# Mutating an antibody Fv against a Halosimplex NUDIX hydrolase

An arginine sat on a helix of the target, a NUDIX hydrolase from Halosimplex, with two heavy-chain loops of the starting antibody gathered around it. All structures and binding outcomes here were computed, and none was measured in an assay.

Target sequence: MTDEETRADRKERYHRVLRTVALNTGGAQHPGCRPYQIRLILCAHANLPVDGVERSVRAAVENDDLYRWTDGEGRERLTLATKPDLRGVAVYWAERGDQQRLESANRAIREVREDTGLPGKR

Starting Fv: VH: EVQLVESGGGLVQPGGSLRLSCAASGFTLIRSAIHWVRQAPGKGLEWVAYIFGFKSFTSYADSVKGRFTISADTSKNTAYLQMNSLRAEDTAVYYCARVLSSGELIPGGHLGYYYDYWGQGTLVTVSS VL: DIQMTQSPSSLSASVGDRVTITCRASQSINNYLAWYQQKPGKAPKLLIYSVSNLQSGVPSRFSGSRSGTDFTLTISSLQPEDFATYYCQQGWDEPYTFGQGTKVEIK

A model of the two together, with the target as the first chain:
């Protein structure tokens, strides 16, 4: 019998998705993760089910925790929705002279929510 | 320049409390993970807890769970370790450490927690 | 919990010697293994991450390798500044455990 996924399991998988994006993003040179990187790390290496990982990615995009965008080579990318990481996306488009996509990245930067989930914040 | 500076250590009686601080500079906590790692006198290294700044995911070693609380104030770029119900076995130098976040891709990427920058450590002594 | 067992606990060697330190994980950790150097009174310093990647500023005489759950740190030609204690660490799963350390002493 397959065990039902708990709320704690979903929270941990969601965390691992965000962590994977954060650890494998490096500014304008590497402004976001490719979805295959997330699958390789979490599914192939960490043995998480592909369907679950894909649900967490979709949920993270729907929750505005990940910014989904298409790079200059037509490939999908995912970037953590923090001002530092999204500035990497903006620099990527500024260097390519793509004003429309630069404006989209700048809008995402302005819409970053303050993270009120931090314990101990006063 | 990346720096981490711990403070708040000292001498405390068993059952007492201390709050350690880890002031970070040269990087932002909101997208980073910070771990606390301790080293008892003459002993090896023991992981204590971590916080991932984005959405405040936290975890604790079993030996401290329920007694220690890790937190962060991103406006001050500082992480904290609140230590309650202290015991003699908590005596150690406490380090905060940043998790390596590669700006250069490793083939296949990584999920691993490795500590590329460490503070100088702060000594906590729990003694009667 | 994943246990990391280092060998030897200590060793004495002369400048110029090839030094090998081993670390065994009690279960698979994939390639999520790091090596640290710690000198007395100082914080640990990252040498190698993900088995074999040298951290910036680490001399090329340091190298790392893996065979299954056995991991090796090699110093190809020991220098006087390499006198220190070395730790392996698995970054795979919590608790993120360290080996007990290997003290390298200069003869």
């Amino acid at each position: 019998m397959t065990d039902e996924e708990t709320r704690a399991d979903r929270k941990e998988r969601y965390h691992r998705v965000l962590r994977t994006v954060a650890l494998n993003t490096g500014g304008a040179q590497h402004p976001g993760c490719r979805p295959y990187q997330i699958r390789l790390i979490l599914c192939a290496h960490a043995n998480l089910p592909v369907d679950g990982v894909e649900r967490s990615v979709r949920a993270a995009v729907e929750n505005d925790d990940l910014y989904r965008w298409t790079d200059g080579e037509g490939r999908e990318r995912l970037t953590l929705a923090t001002k530092p990481d999204l500035r990497g996306v903006a620099v990527y488009w500024a260097e390519r002279g793509d004003q429309q996509r630069l404006e989209s990245a700048n809008r995402a930067i302005r819409e970053v929510r303050e993270d009120t989930g931090l314990p101990g914040k006063r | 320049e990346v720096q981490l500076v711990e403070s708040g250590g000292g001498l405390v009686q068993p059952g007492g409390s201390l709050r350690l601080s880890c002031a970070a500079s040269g990087f932002t906590l909101i997208r980073s993970a910070i771990h606390w790692v301790r080293q008892a006198p003459g002993k090896g290294l023991e992981w204590v807890a971590y916080i991932f700044g984005f959405k405040s995911f936290t975890s604790y070693a079993d030996s401290v769970k329920g007694r220690f609380t890790i937190s962060a104030d991103t406006s001050k770029n500082t992480a904290y370790l609140q230590m309650n119900s202290l015991r003699a076995e908590d005596t150690a130098v406490y380090y905060c450490a940043r998790v390596l976040s590669s700006g250069e891709l490793i083939p296949g990427g990584h999920l691993g927690y490795y500590y590329d920058y460490w503070g100088q450590g702060t000594l906590v002594t729990v003694s009667s | 919990d994943i246990q990391m067992t280092q060998s030897p606990s200590s060793l004495s060697a002369s400048v110029g010697d090839r030094v090998t330190i081993t670390c065994r994980a009690s279960q698979s950790i994939n390639n999520y293994l790091a090596w640290y150097q710690q000198k007395p009174g100082k914080a640990p310093k990252l040498l190698i991450y993900s088995v074999s990647n040298l951290q910036s500023g680490v001399p090329s005489r340091f190298s790392g390798s893996r065979s299954g759950t056995d991991f090796t740190l090699t110093i190809s030609s020991l220098q006087p500044e390499d006198f220190a204690t070395y730790y392996c660490q698995q970054g795979w799963d919590e608790p993120y455990t360290f080996g007990q350390g290997t003290k390298v002493e200069i003869k």

That arginine was target R19. Numbering runs sequentially along each chain, without an antibody numbering scheme. Each trial was compared with the parent sequence, the best design up to that point.

## Trial 1: heavy R31→K + F54→N

Heavy R31, in CDR-H1, formed a salt bridge with target D85 and hydrogen-bonded to the target A22 backbone. Heavy F54, in CDR-H2, lay against target L18, D65, L80, A81 and T82.

Predicted binding went down sharply, and the variant could not be placed reliably. Lysine keeps arginine's charge with fewer hydrogen-bond donors, while asparagine offers little nonpolar surface. Either loss could have mattered.

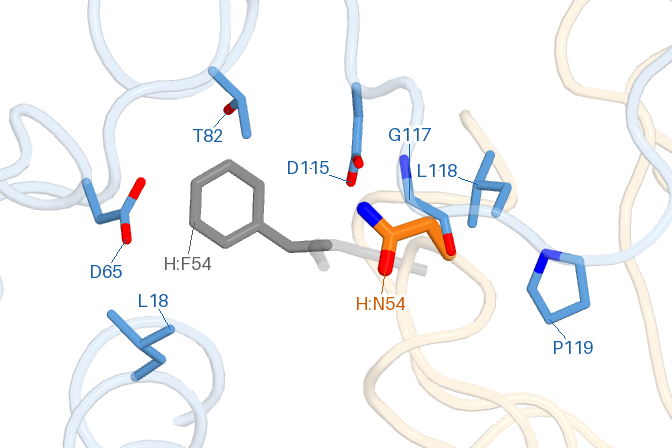
Heavy F54→N laid onto the parent's pose near target L18, D65 and T82, with the old side chain gray, the new one orange and target residues blue. These views use one predicted model apiece and draw its polar contacts as dashes; a bond that most other predictions lack is treated as absent in the text.

## Trial 2: heavy A33→I + S102→I

Heavy A33 had no consistent target contact. Heavy S102, in CDR-H3, made a backbone-to-backbone hydrogen bond with target L23.

Put simply, the pair made the Fv stick more tightly in the model, and it became the parent sequence. Heavy I33 reached target R19 and L23, heavy V99 also met L23, and heavy I102 kept the backbone bond. Filling space beside the target helix plausibly helped, though neither mutation was tested alone.

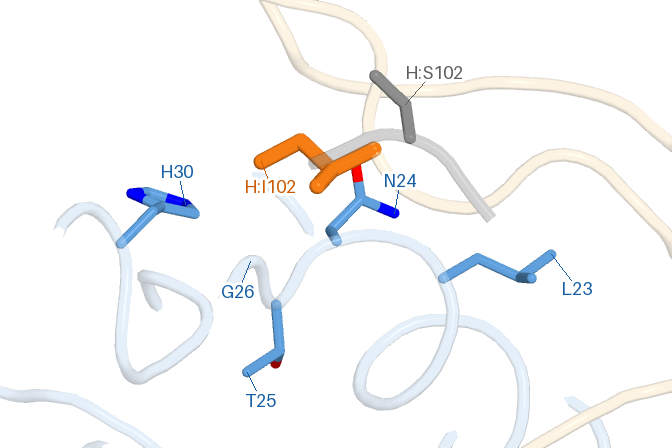
Heavy S102→I beside target L23, N24, T25 and H30.

## Trial 3: heavy I30→G + L111→I

Heavy I30 rested on target T82 and P84, and heavy L111 on target I41.

Predicted affinity fell, so the parent stayed. The pose changed, with heavy G30 making no lasting contact and heavy I111 touching target H45 instead. Glycine removes a nonpolar side chain and loosens the backbone, which may have unseated CDR-H1.

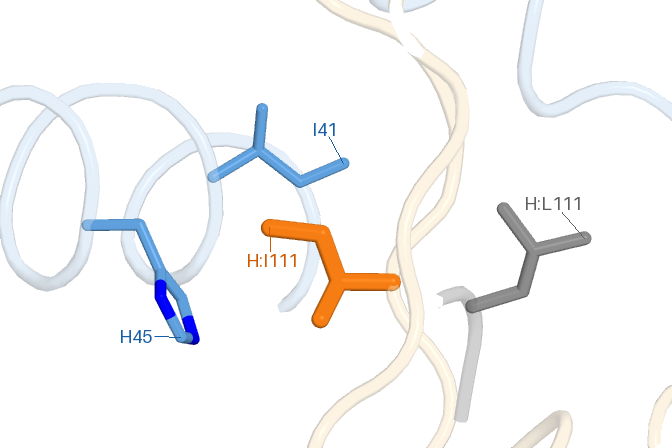
Heavy L111→I near target I41 and H45, with the parent laid onto the new pose.

## Trial 4: heavy I30→T + Y113→F

Heavy I30 covered target T82 and P84. Heavy Y113 hydrogen-bonded to target R19 and leaned on L23.

The computed consequence was greatly weakened binding, with no dependable pose. Threonine is smaller and more polar than isoleucine, and phenylalanine lacks the hydroxyl for bonding to R19, so both mutations were suspects.

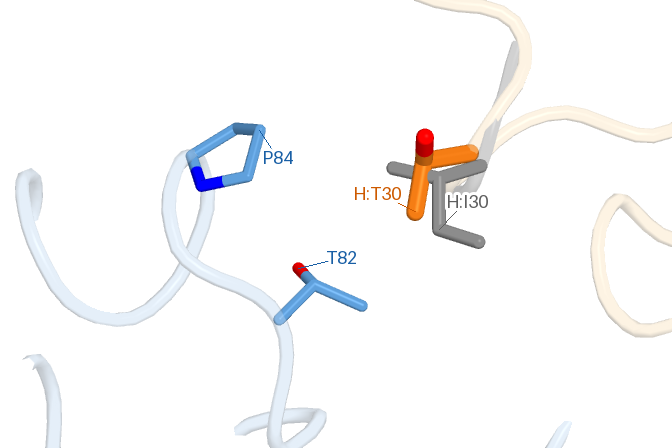
Heavy I30→T laid onto the parent's pose beside target T82 and P84.

## Trial 5: heavy I30→A + light Y32→F

Heavy I30 again started against target T82 and P84, while light Y32 only grazed target I41 and H45.

Modelled binding dropped steeply. Heavy A30 just brushed T82, and light F32 just brushed H45. New contacts appeared at target P119 and H30, but heavy I33 left target R19, heavy H110 stopped resting on L23, and light N30 lost its bond to the H45 backbone. Three declines with smaller residues at heavy 30 suggested that its bulk mattered.

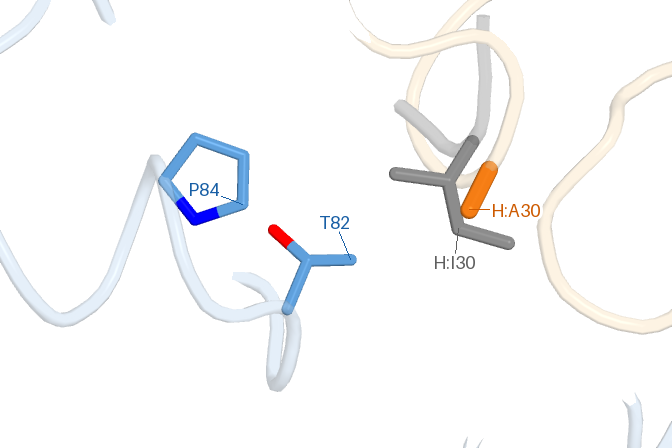
Heavy I30→A beside target T82 and P84.

## Trial 6: heavy R31→P + I102→V

Heavy R31 linked target D85 to the A22 backbone, and heavy I102 bonded through its backbone to target L23.

Predicted binding went far down, and no trustworthy pose emerged. Valine can still make a backbone bond, whereas proline supplies neither of arginine's interactions and constrains the loop. That made proline the likelier cause.

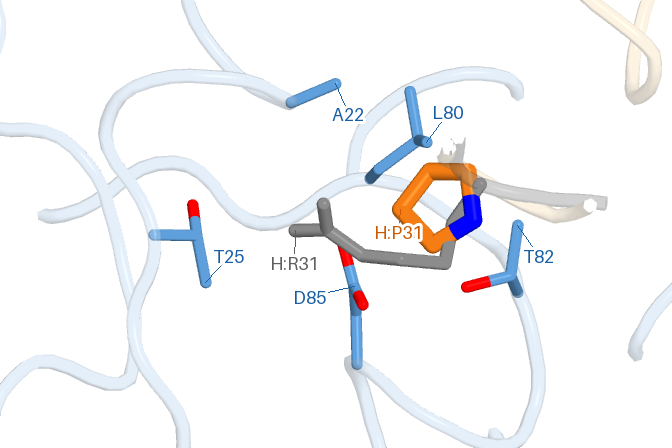
Heavy R31→P laid onto the parent's pose near target A22, T82 and D85.

## Trial 7: heavy R31→L + F57→Y

Heavy R31 held target A22 and D85, while heavy F57 lay on target H15 and L18.

In short, the variant was expected to stick much less tightly, and its placement was uncertain. Leucine offers nonpolar bulk with no charge or side-chain donor, probably a poor match for D85. The added tyrosine hydroxyl could not be judged separately.

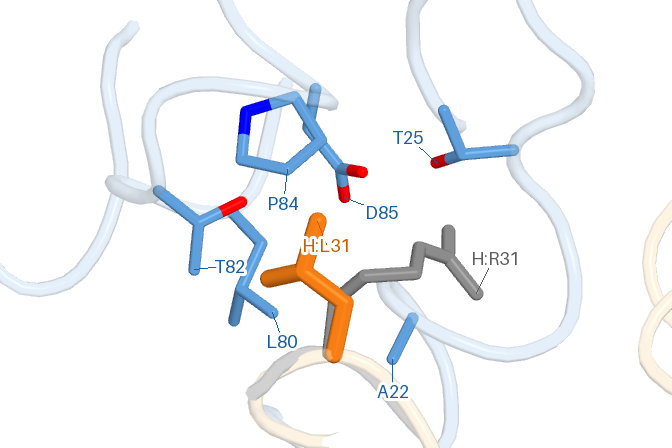
Heavy R31→L laid onto the parent's pose near target A22, P84 and D85.

## Trial 8: heavy F54→Y + L111→A

Heavy F54 contacted target L18, D65, L80 and T82. Heavy L111 touched target I41.

Predicted affinity went up, and both mutations were carried forward. Heavy Y54 kept all four contacts and added a hydrogen bond to D65, while heavy A111 still reached I41. Heavy R31 gained a bond to the target T25 backbone, and heavy Y50 settled against target R19. Tyrosine seemed suited to a nonpolar patch with an acidic edge, although the alanine may share the credit.

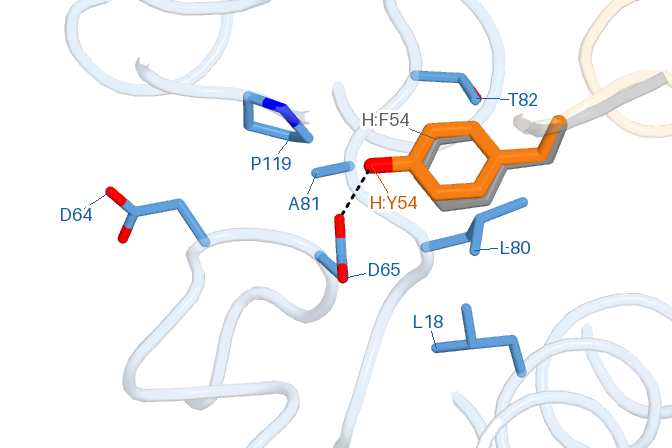
Heavy F54→Y among target L18, D65, L80 and T82.

## Trial 9: heavy T28→D + light W92→F

Heavy T28 sat against target P84, and light W92, in CDR-L3, against target H45 and A46.

The modelled consequence was strengthened binding, making this the new parent sequence. Both replacements kept those contacts, and light Y32 moved onto H45. However, heavy R31 lost its T25 bond, and light E94 came near the like-charged target E12. The smaller ring may have let the light chain fit better, but the contacts did not clearly explain the gain.

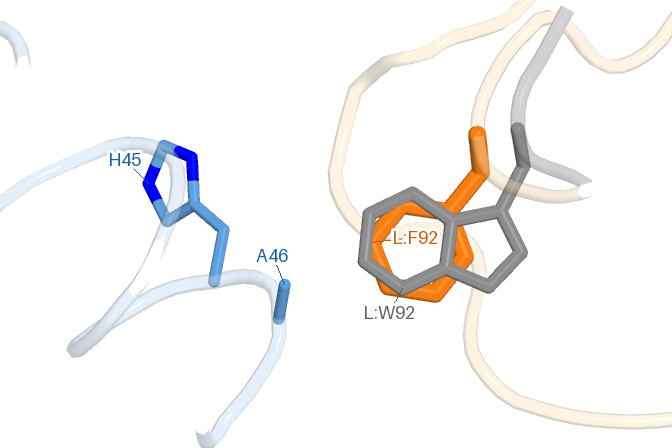
Light W92→F beside target H45 and A46.

## Trial 10: heavy Y54→M + S101→F

Heavy Y54 covered target L18, L80 and T82 and bonded to D65. Heavy S101 touched target L23 and bonded to the T25 backbone.

Computed binding dropped, and the parent was kept. Heavy M54 lost L18 and the D65 bond, while heavy F101 retained only L23. Heavy R31 regained the T25 bond but left T82, and light F92 left target H45. Removing two hydrogen-bonding hydroxyls probably contributed.

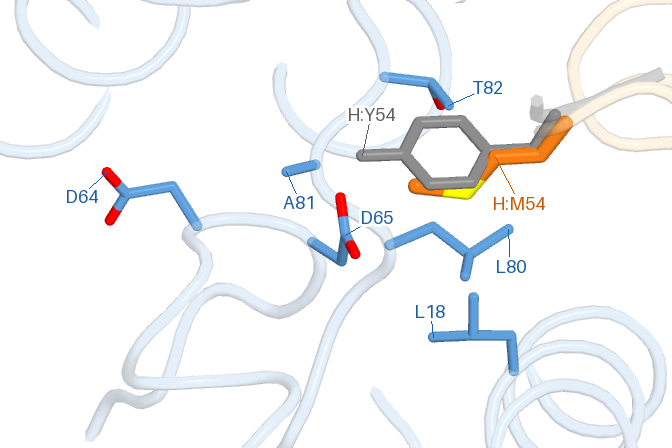
Heavy Y54→M among target L18, D65, L80 and T82.

## Trial 11: heavy Y50→S + F57→H

Heavy Y50 stacked against target R19 and hydrogen-bonded to it. Heavy F57 lay along target K11, E12, H15 and R19.

Predicted binding stayed about level, and the parent remained. Heavy S50 made no persistent contact, but heavy H57 bonded to E12 and R19 while still touching H15. The histidine may have compensated for the missing tyrosine.

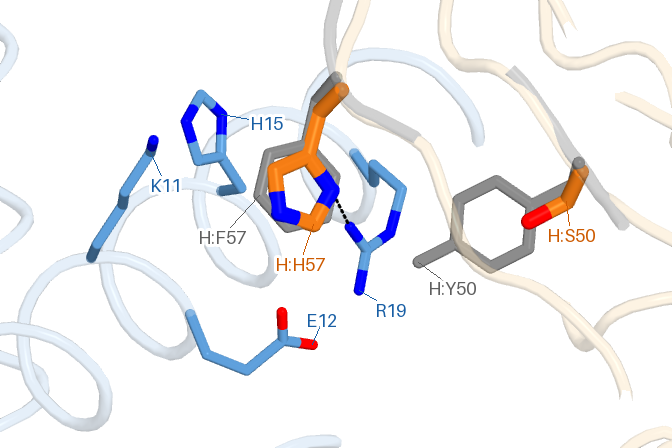
Heavy F57→H and Y50→S near target K11, E12, H15 and R19.

## Trial 12: heavy R31→K + H110→Y

Heavy R31 bonded to the target A22 backbone, paired with D85 and touched T82 and P84. The heavy H110 backbone bonded to target N24.

Put simply, the model had this variant sticking far less tightly. Heavy K31 kept the salt bridge and P84 but lost A22 and T82. Heavy Y110 met target L40 and H45 and gave up the N24 bond. Charge alone may be insufficient at heavy 31, though the changed CDR-H3 contacts could also have been responsible.

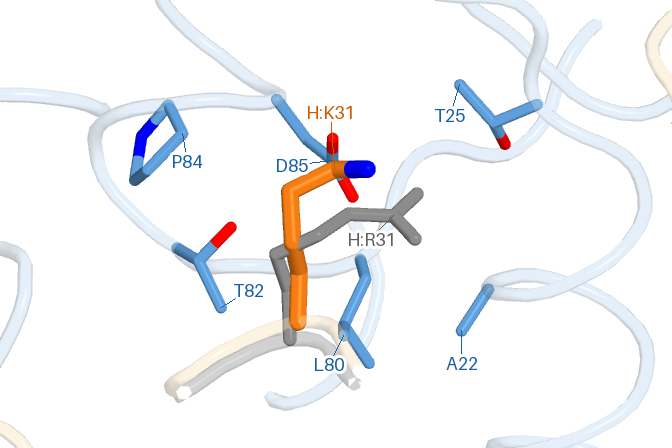
Heavy R31→K near target A22, T82, P84 and D85.

## Trial 13: heavy Y54→K + G108→L

Heavy Y54 occupied the patch at target L18, D65, L80 and T82. Heavy G108 had no regular target contact.

Predicted affinity fell heavily, leaving no credible pose. Lysine could in principle pair with D65, but it lacks a ring to cover the leucines. Replacing glycine may also have strained CDR-H3.

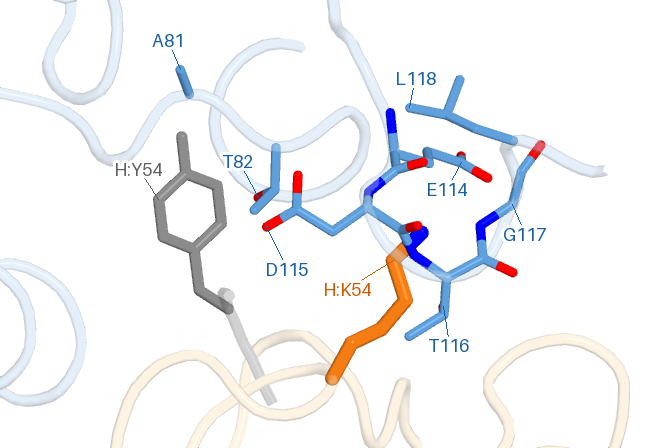
Heavy Y54→K laid onto the parent's pose near target A81, T82 and D115.

## Trial 14: heavy F52→H + G103→L

Heavy F52 nestled among target L18, R19, A22 and L80. Heavy G103 skimmed target N24, T25 and H30.

The predicted consequence was much weaker binding, with the pose unresolved. Histidine probably suited this mostly nonpolar spot poorly, and leucine may have crowded the neighbouring target loop.

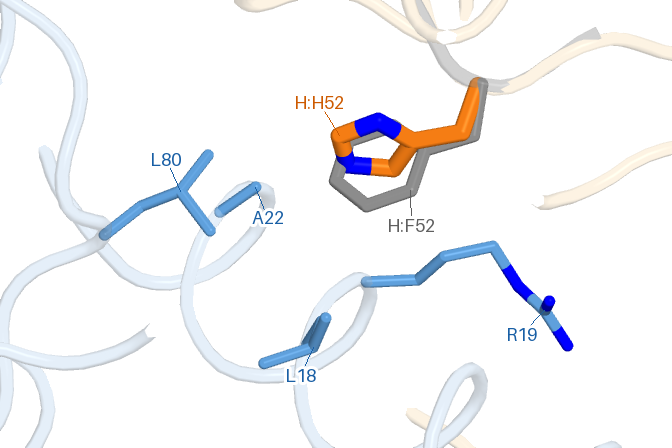
Heavy F52→H laid onto the parent's pose among target L18, R19, A22 and L80.

## The final design and what the target wants

The best design came from trial 9 and carried heavy T28→D + A33→I + F54→Y + S102→I + L111→A + light W92→F. Its predicted binding was far better than the start's, with a confidently modelled interface.

Final Fv: VH: EVQLVESGGGLVQPGGSLRLSCAASGFDLIRSIIHWVRQAPGKGLEWVAYIFGYKSFTSYADSVKGRFTISADTSKNTAYLQMNSLRAEDTAVYYCARVLSIGELIPGGHAGYYYDYWGQGTLVTVSS VL: DIQMTQSPSSLSASVGDRVTITCRASQSINNYLAWYQQKPGKAPKLLIYSVSNLQSGVPSRFSGSRSGTDFTLTISSLQPEDFATYYCQQGFDEPYTFGQGTKVEIK

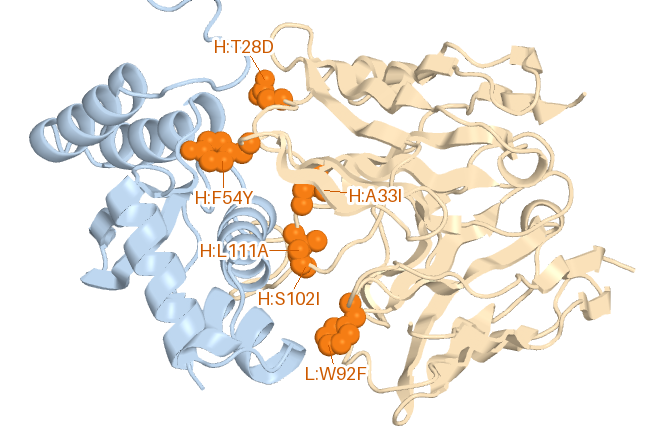
The final complex, with the target pale blue, the binder pale orange and side chains that differ from the start as orange spheres.

Because mutations came in pairs, single-position preferences remain inferences. The predictions favored nonpolar cover around target L18, R19, A22 and L23, supplied by heavy I33, F52 and V99. They also favored hydrogen-bond partners for R19: heavy Y50 and Y113, with H57 a possible stand-in for Y50.

On the flank, the models preferred arginine at heavy 31 to bridge target A22 and D85, and isoleucine at heavy 30 over T82 and P84. Heavy 54 did best with an aromatic ring, especially a tyrosine bonding to target D65, which heavy K55 also engaged. CDR-H3 held target L23, N24 and T25 through hydrogen bonds involving backbone atoms, while light Y32 and F92 covered target H45.

The predictions argued against shrinking heavy I30, replacing heavy R31 even with lysine, or removing the ring at heavy 54. Less firmly, they discouraged a polar ring at heavy 52, loss of the hydroxyl at heavy 101 or 113, and bulky replacements for heavy G103, G108 or H110.